The target is YmgB/AriR, a regulator of biofilm formation and acid resistance from Erwiniaceae, or possibly one domain of it. Its site is mostly helical and mixes exposed hydrophobic side chains with charged ones. The binder is a nanobody of 122 residues, and both chains are numbered sequentially, without an antibody numbering scheme.

Target sequence: MQEQQTNTAAEIEAYLMASVKNMDDESMVIGEIIAELTAREGMVSNKKIIMQLLERLETEHDVVMLDVYRNALEIVVHRTPDDLVK

Starting nanobody: QVQLVETGGGLVQAGGSLRLSCAASGNFDIIDIAGWYRQAPGKQRELVAAILRDGDADYADSVQGRFTISRDNAKNAVYLQMNSLTPEDTAVYFCNALEVPRGSGRPLDRYWGQGTQVTVSS

A model of the two together, with the target as the first chain:
């Protein structure tokens, strides 16, 4: 929604800060990993997604991205067993 | 809380085998993922193998086909069978256990052993 506030740099900054912390980033990361696995191996499974997330956790330096990877891992680990969907 | 102790490291000739053991104390039932990591001098720690609660496992490309991770829930133990070792496998090997809690904002609970040295001589 545009607009009801005094749209300023502070409002835009606050909106961007909120966007960085929502679940959409986790979904985007999972989607990237699924796309990479599909392209490289032709199949996807929860264990392979988990392996990729564990590797990203070992190499990432940005604390915001580390939090995204941790949250993505929670999503994948606690979901029902993965269907192999291509 | 989980505490991990690695054993089974040592010196071995190239082409040889070692079996690493990781004994867990405390509530091992809370662990969602167990794994082995390794760190060679001057290098970043790397994931070697991981095993899920149901026993499904995956491996780094560099060890696929030579290493086997296994999990014995009755003994609260995780193992790494290492075959066809080469000098490039020389590293400190760390057992890792990971509890992935439900709930936003809570950090992962990662538990690490102290590490066990594996040295593969040429």
């Amino acid at each position: 929604m545009q607009e009801q506030q005094t749209n300023t740099a502070a409002e835009i900054e606050a909106y961007l800060m909120a966007s960085v912390k929502n679940m959409d980033d986790e979904s985007m990361v999972i989607g990237e990993i699924i796309a990479e696995l599909t392209a490289r191996e032709g199949m996807v499974s929860n264990k392979k997604i988990i392996m990729q997330l564990l590797e990203r956790l070992e190499t990432e330096h940005d604390v915001v991205m580390l939090d995204v990877y941790r949250n993505a891992l929670e999503i994948v680990v606690h979901r029902t067993p993965d269907d192999l969907v291509k | 809380q989980v505490q991990l102790v690695e054993t089974g490291g040592g010196l071995v000739q190239a082409g040889g085998s070692l079996r690493l053991s990781c004994a867990a104390s405390g509530n091992f039932d809370i662990i969602d993922i167990a794994g082995w990591y390794r760190q060679a001098p001057g290098k970043q720690r790397e994931l070697v193998a991981a095993i899920l609660r149901d026993g499904d496992a995956d491996y780094a490309d560099s060890v696929q086909g030579r290493f086997t991770i296994s999990r014995d829930n009755a003994k609260n133990a995780v193992y790494l069978q290492m075959n066809s070792l080469t000098p490039e496998d020389t590293a400190v090997y760390f057992c890792n256990a990971l509890e992935v809690p439900r709930g936003s904002g809570r950090p992962l609970d990662r538990y690490w052993g102290q590490g066990t040295q594996v040295t593969v001589s040429s």

All structures and effects described here come from comparing computed models, and none has been measured.

The starting design is the first working design, against which changes are judged. Its framework and CDR2 loop meet the target from Lys47 to Glu58, while CDR3 lies along the target's Arg70 to His78.

The first step changes leucine 108 to isoleucine in CDR3, and the variant is expected to bind about as well as the working design. Both isomers pack against the target's Arg70 and Leu73, so the position of the branch seems to matter little. Leu108 stays.

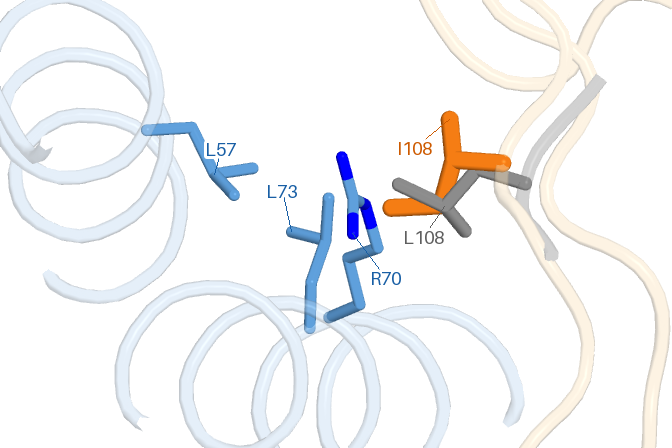
Leucine 108 to isoleucine beside the target's Leu57, Arg70 and Leu73, with the old side chain gray, the new one orange and target residues blue. Throughout, dashed lines are the polar contacts of just the one model drawn; the text follows the consensus of the predictions, so the two can differ.

Next come leucine 52 to isoleucine in CDR2, with proline 101 to glutamine and arginine 102 to tyrosine in CDR3. The result is expected to be a much weaker binder. Leu52 normally rests on the target's Lys47 and Ile50, Arg102 lies against His78, and Pro101 grazes Glu74 and His78. The variant has no reliable docked position, so the cause cannot be traced.

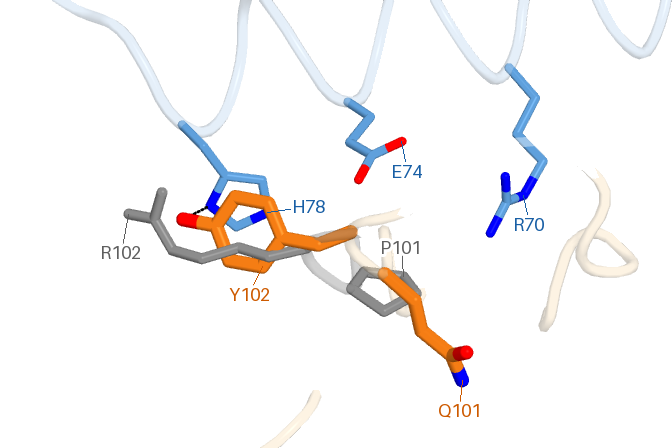
Arginine 102 to tyrosine and proline 101 to glutamine near the target's Arg70, Glu74 and His78.

Changing aspartate 32 to asparagine in CDR1, with glycine 105 to serine and leucine 108 to isoleucine in CDR3, is expected to give a weaker binder. Residue 32 still meets the target's Val77 and residue 105 still has no lasting contact, but Ile108 keeps only Arg70 and loses Leu73. Since that isoleucine was harmless alone, the other changes or the combination probably carry the cost.

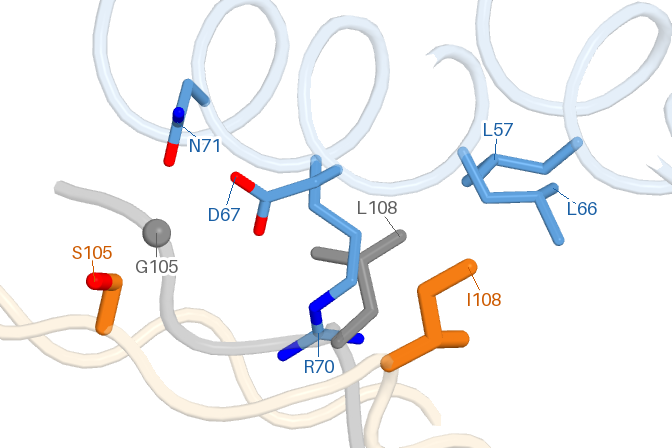
Leucine 108 to isoleucine and glycine 105 to serine near the target's Leu57, Asp67, Arg70 and Asn71, with the old binder laid onto the new pose.

The following step combines tyrosine 59 to isoleucine in CDR2 with proline 101 to isoleucine and arginine 110 to lysine in CDR3. A weaker binder is expected. Positions 59 and 101 remain marginal contacts, while the salt bridge from residue 110 to the target's Glu58 disappears. Lysine keeps the charge but lacks arginine's reach and forked tip, a plausible though unisolated cause.

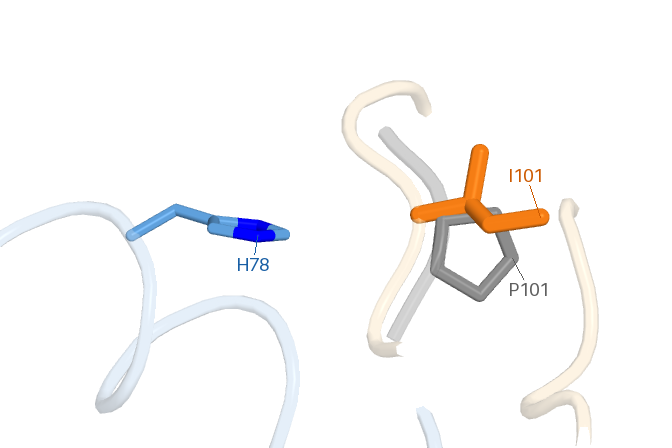
Proline 101 to isoleucine beside the target's His78.

Aspartate 58 to tryptophan, in CDR2, is expected to make a much weaker binder. The aspartate pairs with the target's Lys48 and touches Met51, whereas the indole lies on Lys47 and Met51 without a salt bridge. The binder's Ile33 and Ala50 gain contacts, but its framework Tyr37 leaves the target's Glu58, and its Leu47 leaves Met51 and Leu54. The bulky ring appears to shift the framework from its seat.

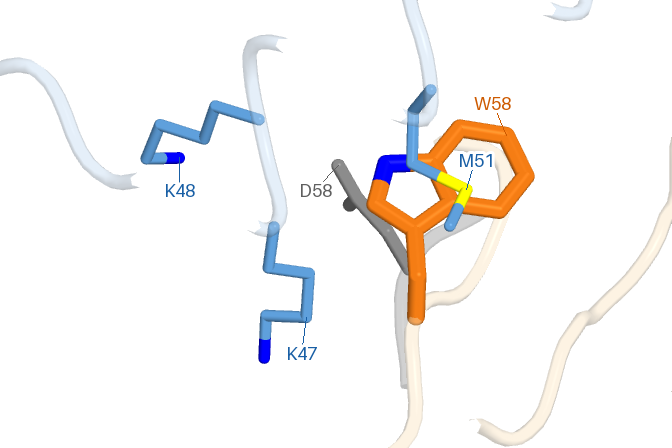
Aspartate 58 to tryptophan among the target's Lys47, Lys48 and Met51.

The more conservative aspartate 58 to glutamate is expected to yield a weaker binder. Glutamate retains both the salt bridge to the target's Lys48 and the packing on Met51, so the contacts do not explain the loss. The longer chain may simply fit less comfortably.

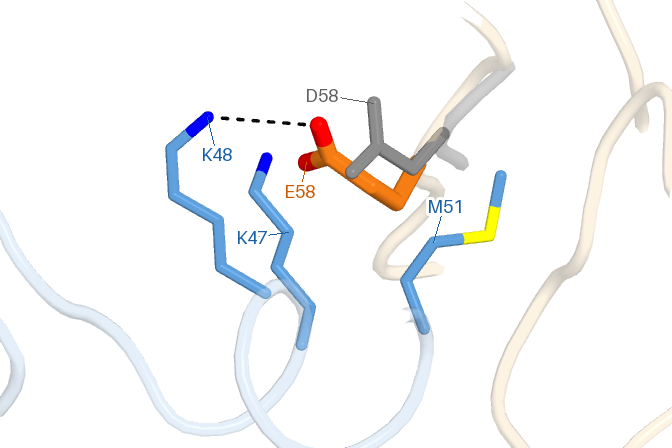
Aspartate 58 to glutamate among the target's Lys47, Lys48 and Met51.

With aspartate 32 to leucine in CDR1, the nanobody is expected to be a far weaker binder. Asp32 packs against the target's Val77, which might seem to invite a hydrophobic partner, yet the variant finds no convincing pose. The small polar side chain may help shape the loop.

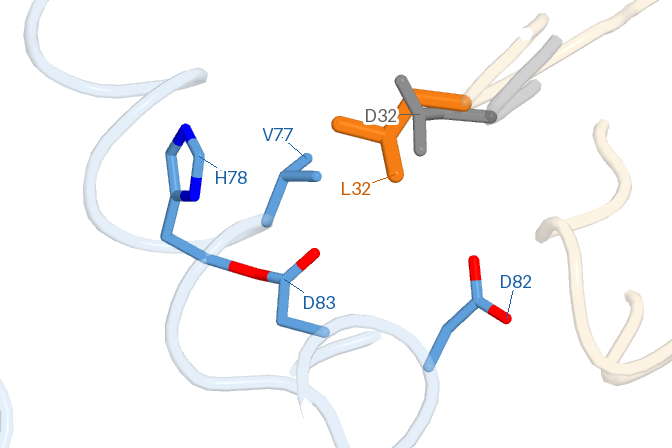
Aspartate 32 to leucine near the target's Val77, His78, Asp82 and Asp83.

Another step joins isoleucine 33 to tyrosine in CDR1 with leucine 98 to arginine and leucine 108 to tyrosine in CDR3. This is expected to be a much weaker binder. The original residues all border the target's Leu73, with Ile33 and Leu98 also brushing Leu54. No dependable complex forms in the model, perhaps because two rings and a charge crowd this hydrophobic patch.

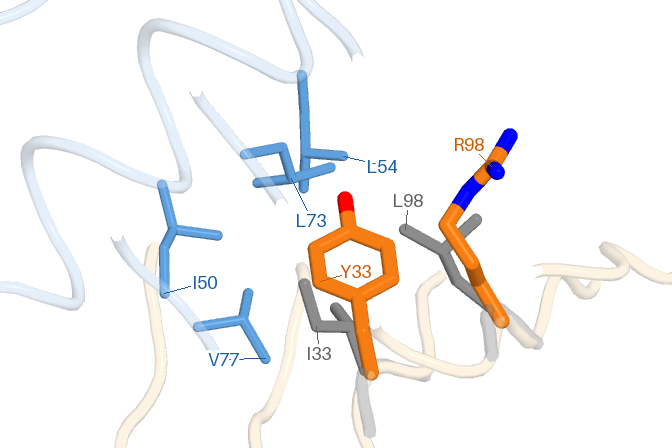
Isoleucine 33 to tyrosine and leucine 98 to arginine near the target's Ile50, Leu54, Leu73 and Val77, with the variant laid onto the earlier pose.

Aspartate 58 to glycine in CDR2, together with glycine 103 to glutamate and arginine 110 to leucine in CDR3, is expected to produce a far weaker binder. The changes remove the partners of the target's Lys48 and Glu58, and put an acid where the backbone of Gly103 hydrogen bonds to Glu74. Any of these could account for the failure to dock reliably.

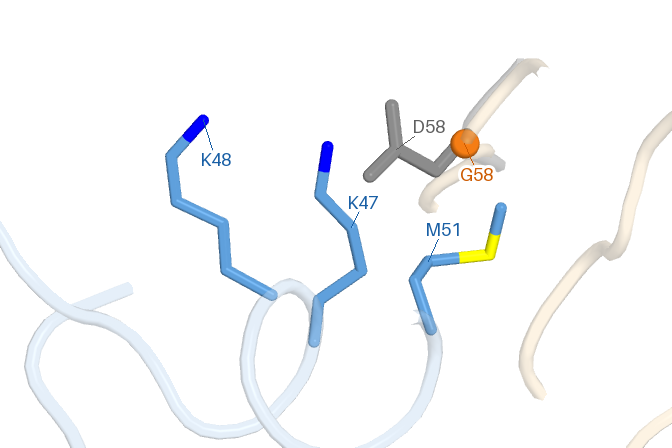
Aspartate 58 to glycine beside the target's Lys47, Lys48 and Met51.

For proline 107 to arginine in CDR3, expected binding is essentially unchanged. The proline has no regular partner, while the arginine forms a salt bridge with the target's Asp67. The binder's Pro101 gains a backbone hydrogen bond to His78, but Gly103 loses its bond to Glu74. Gains and losses seem to cancel, and Pro107 stays.

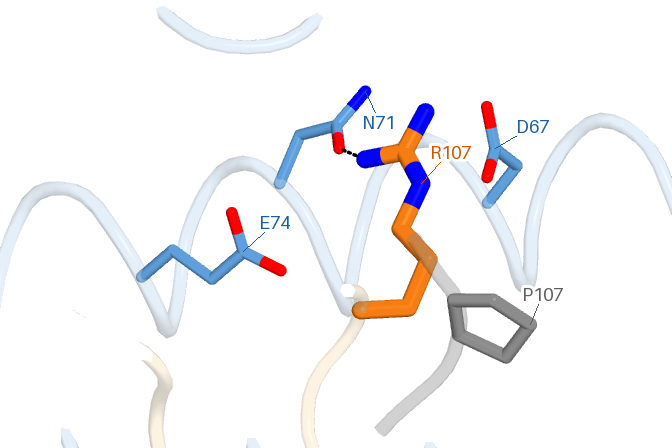
Proline 107 to arginine near the target's Asp67, Asn71 and Glu74.

Arginine 102 to glycine, also in CDR3, is expected to leave a weaker binder. Arginine packs against the target's His78, whereas glycine only skims His78 and Glu74. Lost packing and a floppier loop are both reasonable explanations.

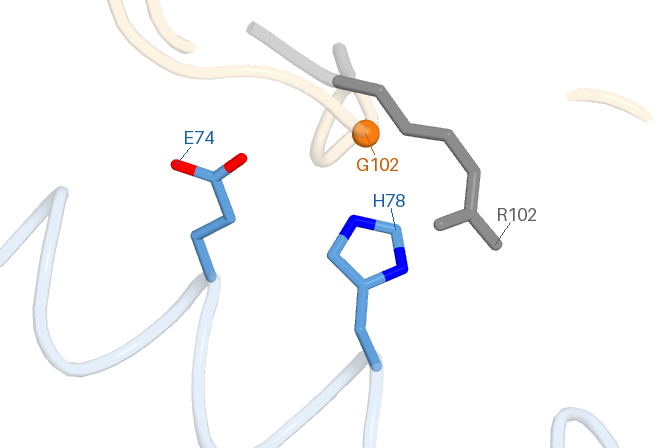
Arginine 102 to glycine beside the target's Glu74 and His78.

Changing aspartate 54 to asparagine in CDR2 is expected to give a stronger binder. The aspartate has no persistent contact, while the asparagine lightly touches the target's Asp82 and Lys86, so removing a charge near an acidic loop may help. In CDR3, Gly105 and Arg106 gain backbone hydrogen bonds to the target's Asn71 and Arg70, although the binder's Asp56 loses its salt bridge to Lys47. This variant becomes the working design.

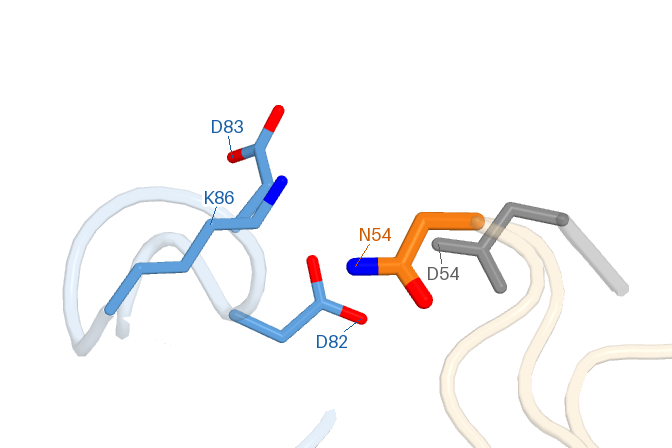
Aspartate 54 to asparagine near the target's Asp82, Asp83 and Lys86.

On this background, valine 100 to isoleucine in CDR3 is expected to make a weaker binder. Both residues pack on the target's Leu73, Glu74, Val77 and His78, but isoleucine loses the backbone hydrogen bond to His78. The binder's Leu52 and Asp56 also leave Lys47, and Gly105 releases Asn71. These losses apparently outweigh an Arg102 hydrogen bond to His78 and a restored salt bridge from Asp58 to Lys48.

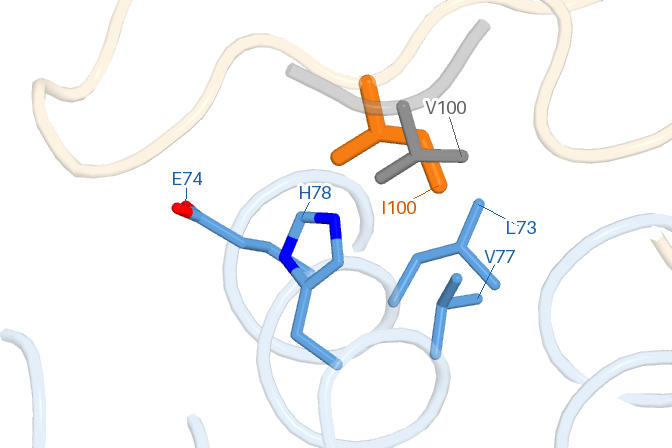
Valine 100 to isoleucine against the target's Leu73, Glu74, Val77 and His78.

A far weaker binder is expected from aspartate 56 to valine in CDR2. Asp56 lies against the target's Lys47, and its replacement leaves the model without a trustworthy pose. Even without a salt bridge, the acid may complement that lysine or support the loop's turn.

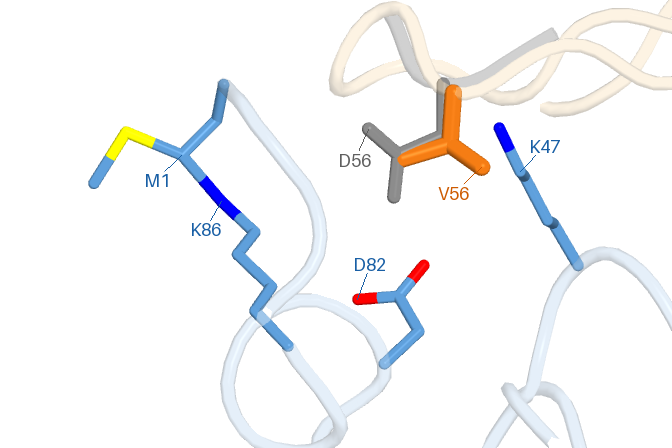
Aspartate 56 to valine near the target's Lys47, Asp82 and Lys86, with the variant laid onto the earlier pose.

Combining aspartate 58 to glutamate in CDR2 with proline 101 to isoleucine and glycine 103 to leucine in CDR3 is expected to give a much weaker binder. Asp58 packs on the target's Met51, and the two CDR3 residues sit by Glu74, but the variant settles into no clear position. Glutamate was already unfavorable alone, and replacing proline and glycine may also distort the loop.

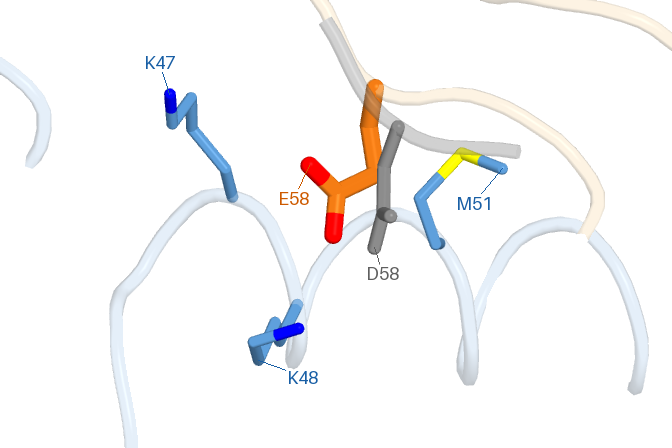
Aspartate 58 to glutamate beside the target's Lys47, Lys48 and Met51.

The next step makes isoleucine 30 to serine in CDR1, with valine 100 to isoleucine and serine 104 to arginine in CDR3. It is expected to be a stronger binder. Whereas Ser104 only grazes the target, Arg104 packs on its Met23 and forms a salt bridge with Glu26. Ile100 now keeps the backbone bond to His78, residue 30 still has no stable contact, and Leu108 loses Leu73. Arg104 is a likely contributor, since Ile100 alone was unfavorable, but it is never tested separately. All three changes enter the working design.

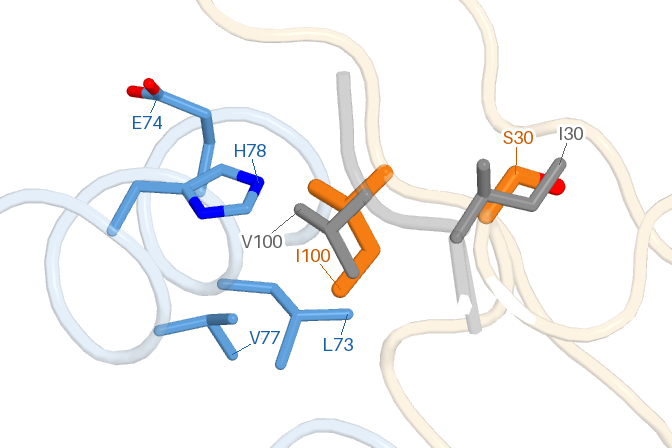
Valine 100 to isoleucine and isoleucine 30 to serine, with the target's Leu73, Glu74, Val77 and His78.

Leucine 98 to phenylalanine in CDR3 is expected to result in a weaker binder. Leucine just brushes the target's Leu54 and Leu73, while the ring packs on Leu54. The binder's Ile33 gains Leu73, but Ile100 loses its packing on His78, suggesting that the added bulk displaces the loop.

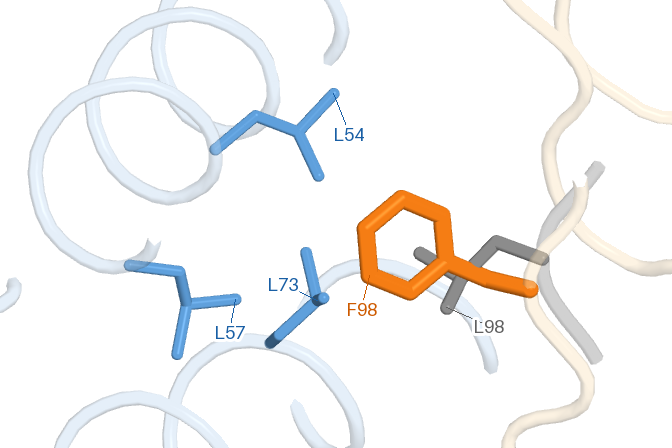
Leucine 98 to phenylalanine near the target's Leu54, Leu57 and Leu73.

After leucine 108 to glutamine in CDR3, the nanobody is expected to be neither a stronger nor a weaker binder. Glutamine keeps the packing on the target's Arg70 and adds a hydrogen bond to its backbone. The binder's Ile33 gains Val77 while Ile100 loses packing on His78, an apparently even trade. Leu108 stays.

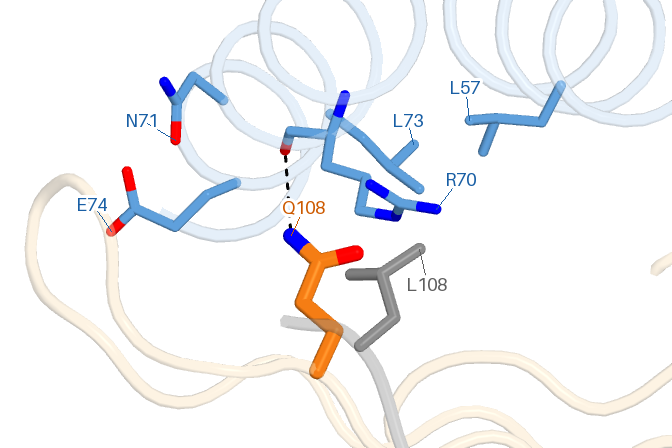
Leucine 108 to glutamine near the target's Leu57, Arg70, Asn71, Leu73 and Glu74.

The best design overall carries Ser30, Asn54, Ile100 and Arg104. It has a confidently modelled interface and is expected to be a much stronger binder than the start.

Final nanobody: QVQLVETGGGLVQAGGSLRLSCAASGNFDSIDIAGWYRQAPGKQRELVAAILRNGDADYADSVQGRFTISRDNAKNAVYLQMNSLTPEDTAVYFCNALEIPRGRGRPLDRYWGQGTQVTVSS

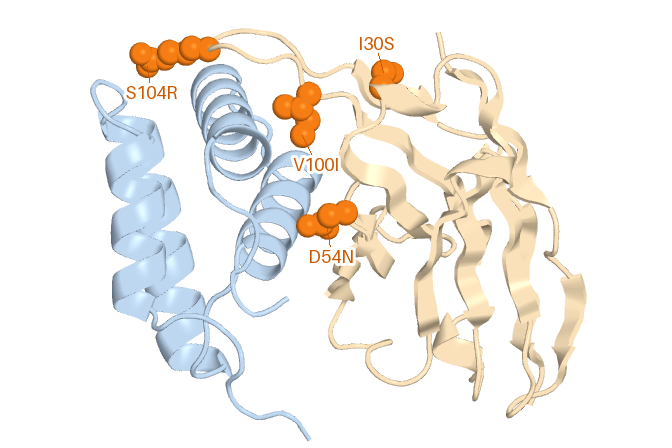
The final complex, with the target pale blue, the binder pale orange and side chains that differ from the start as orange spheres.

For this target, the predictions favor a binder that covers two helical stretches. On the first, the binder's Leu47 and Leu52 supply aliphatic packing from the target's Lys47 to Glu55, flanked by short acids at binder positions 56 and 58, while Tyr37, Arg45 and Arg110 hold the target's Glu58. On the second, a branched hydrophobic residue at 100 covers the target's Leu73 to His78, with Asp32 on Val77, Arg102 on His78, and glycines at 103 and 105 offering backbone bonds to Glu74 and Asn71. Neutral asparagine is preferred at 54, and arginine at 104 reaches the target's Met23 and Glu26 in the favored combination. Position 108 accepts leucine, isoleucine or glutamine.

The models argue against hydrophobic replacements for Asp32 or Asp56, larger side chains at 58 or 98, and stripping the side chain from 102. They also suggest that a new contact is worth little when it unseats existing ones.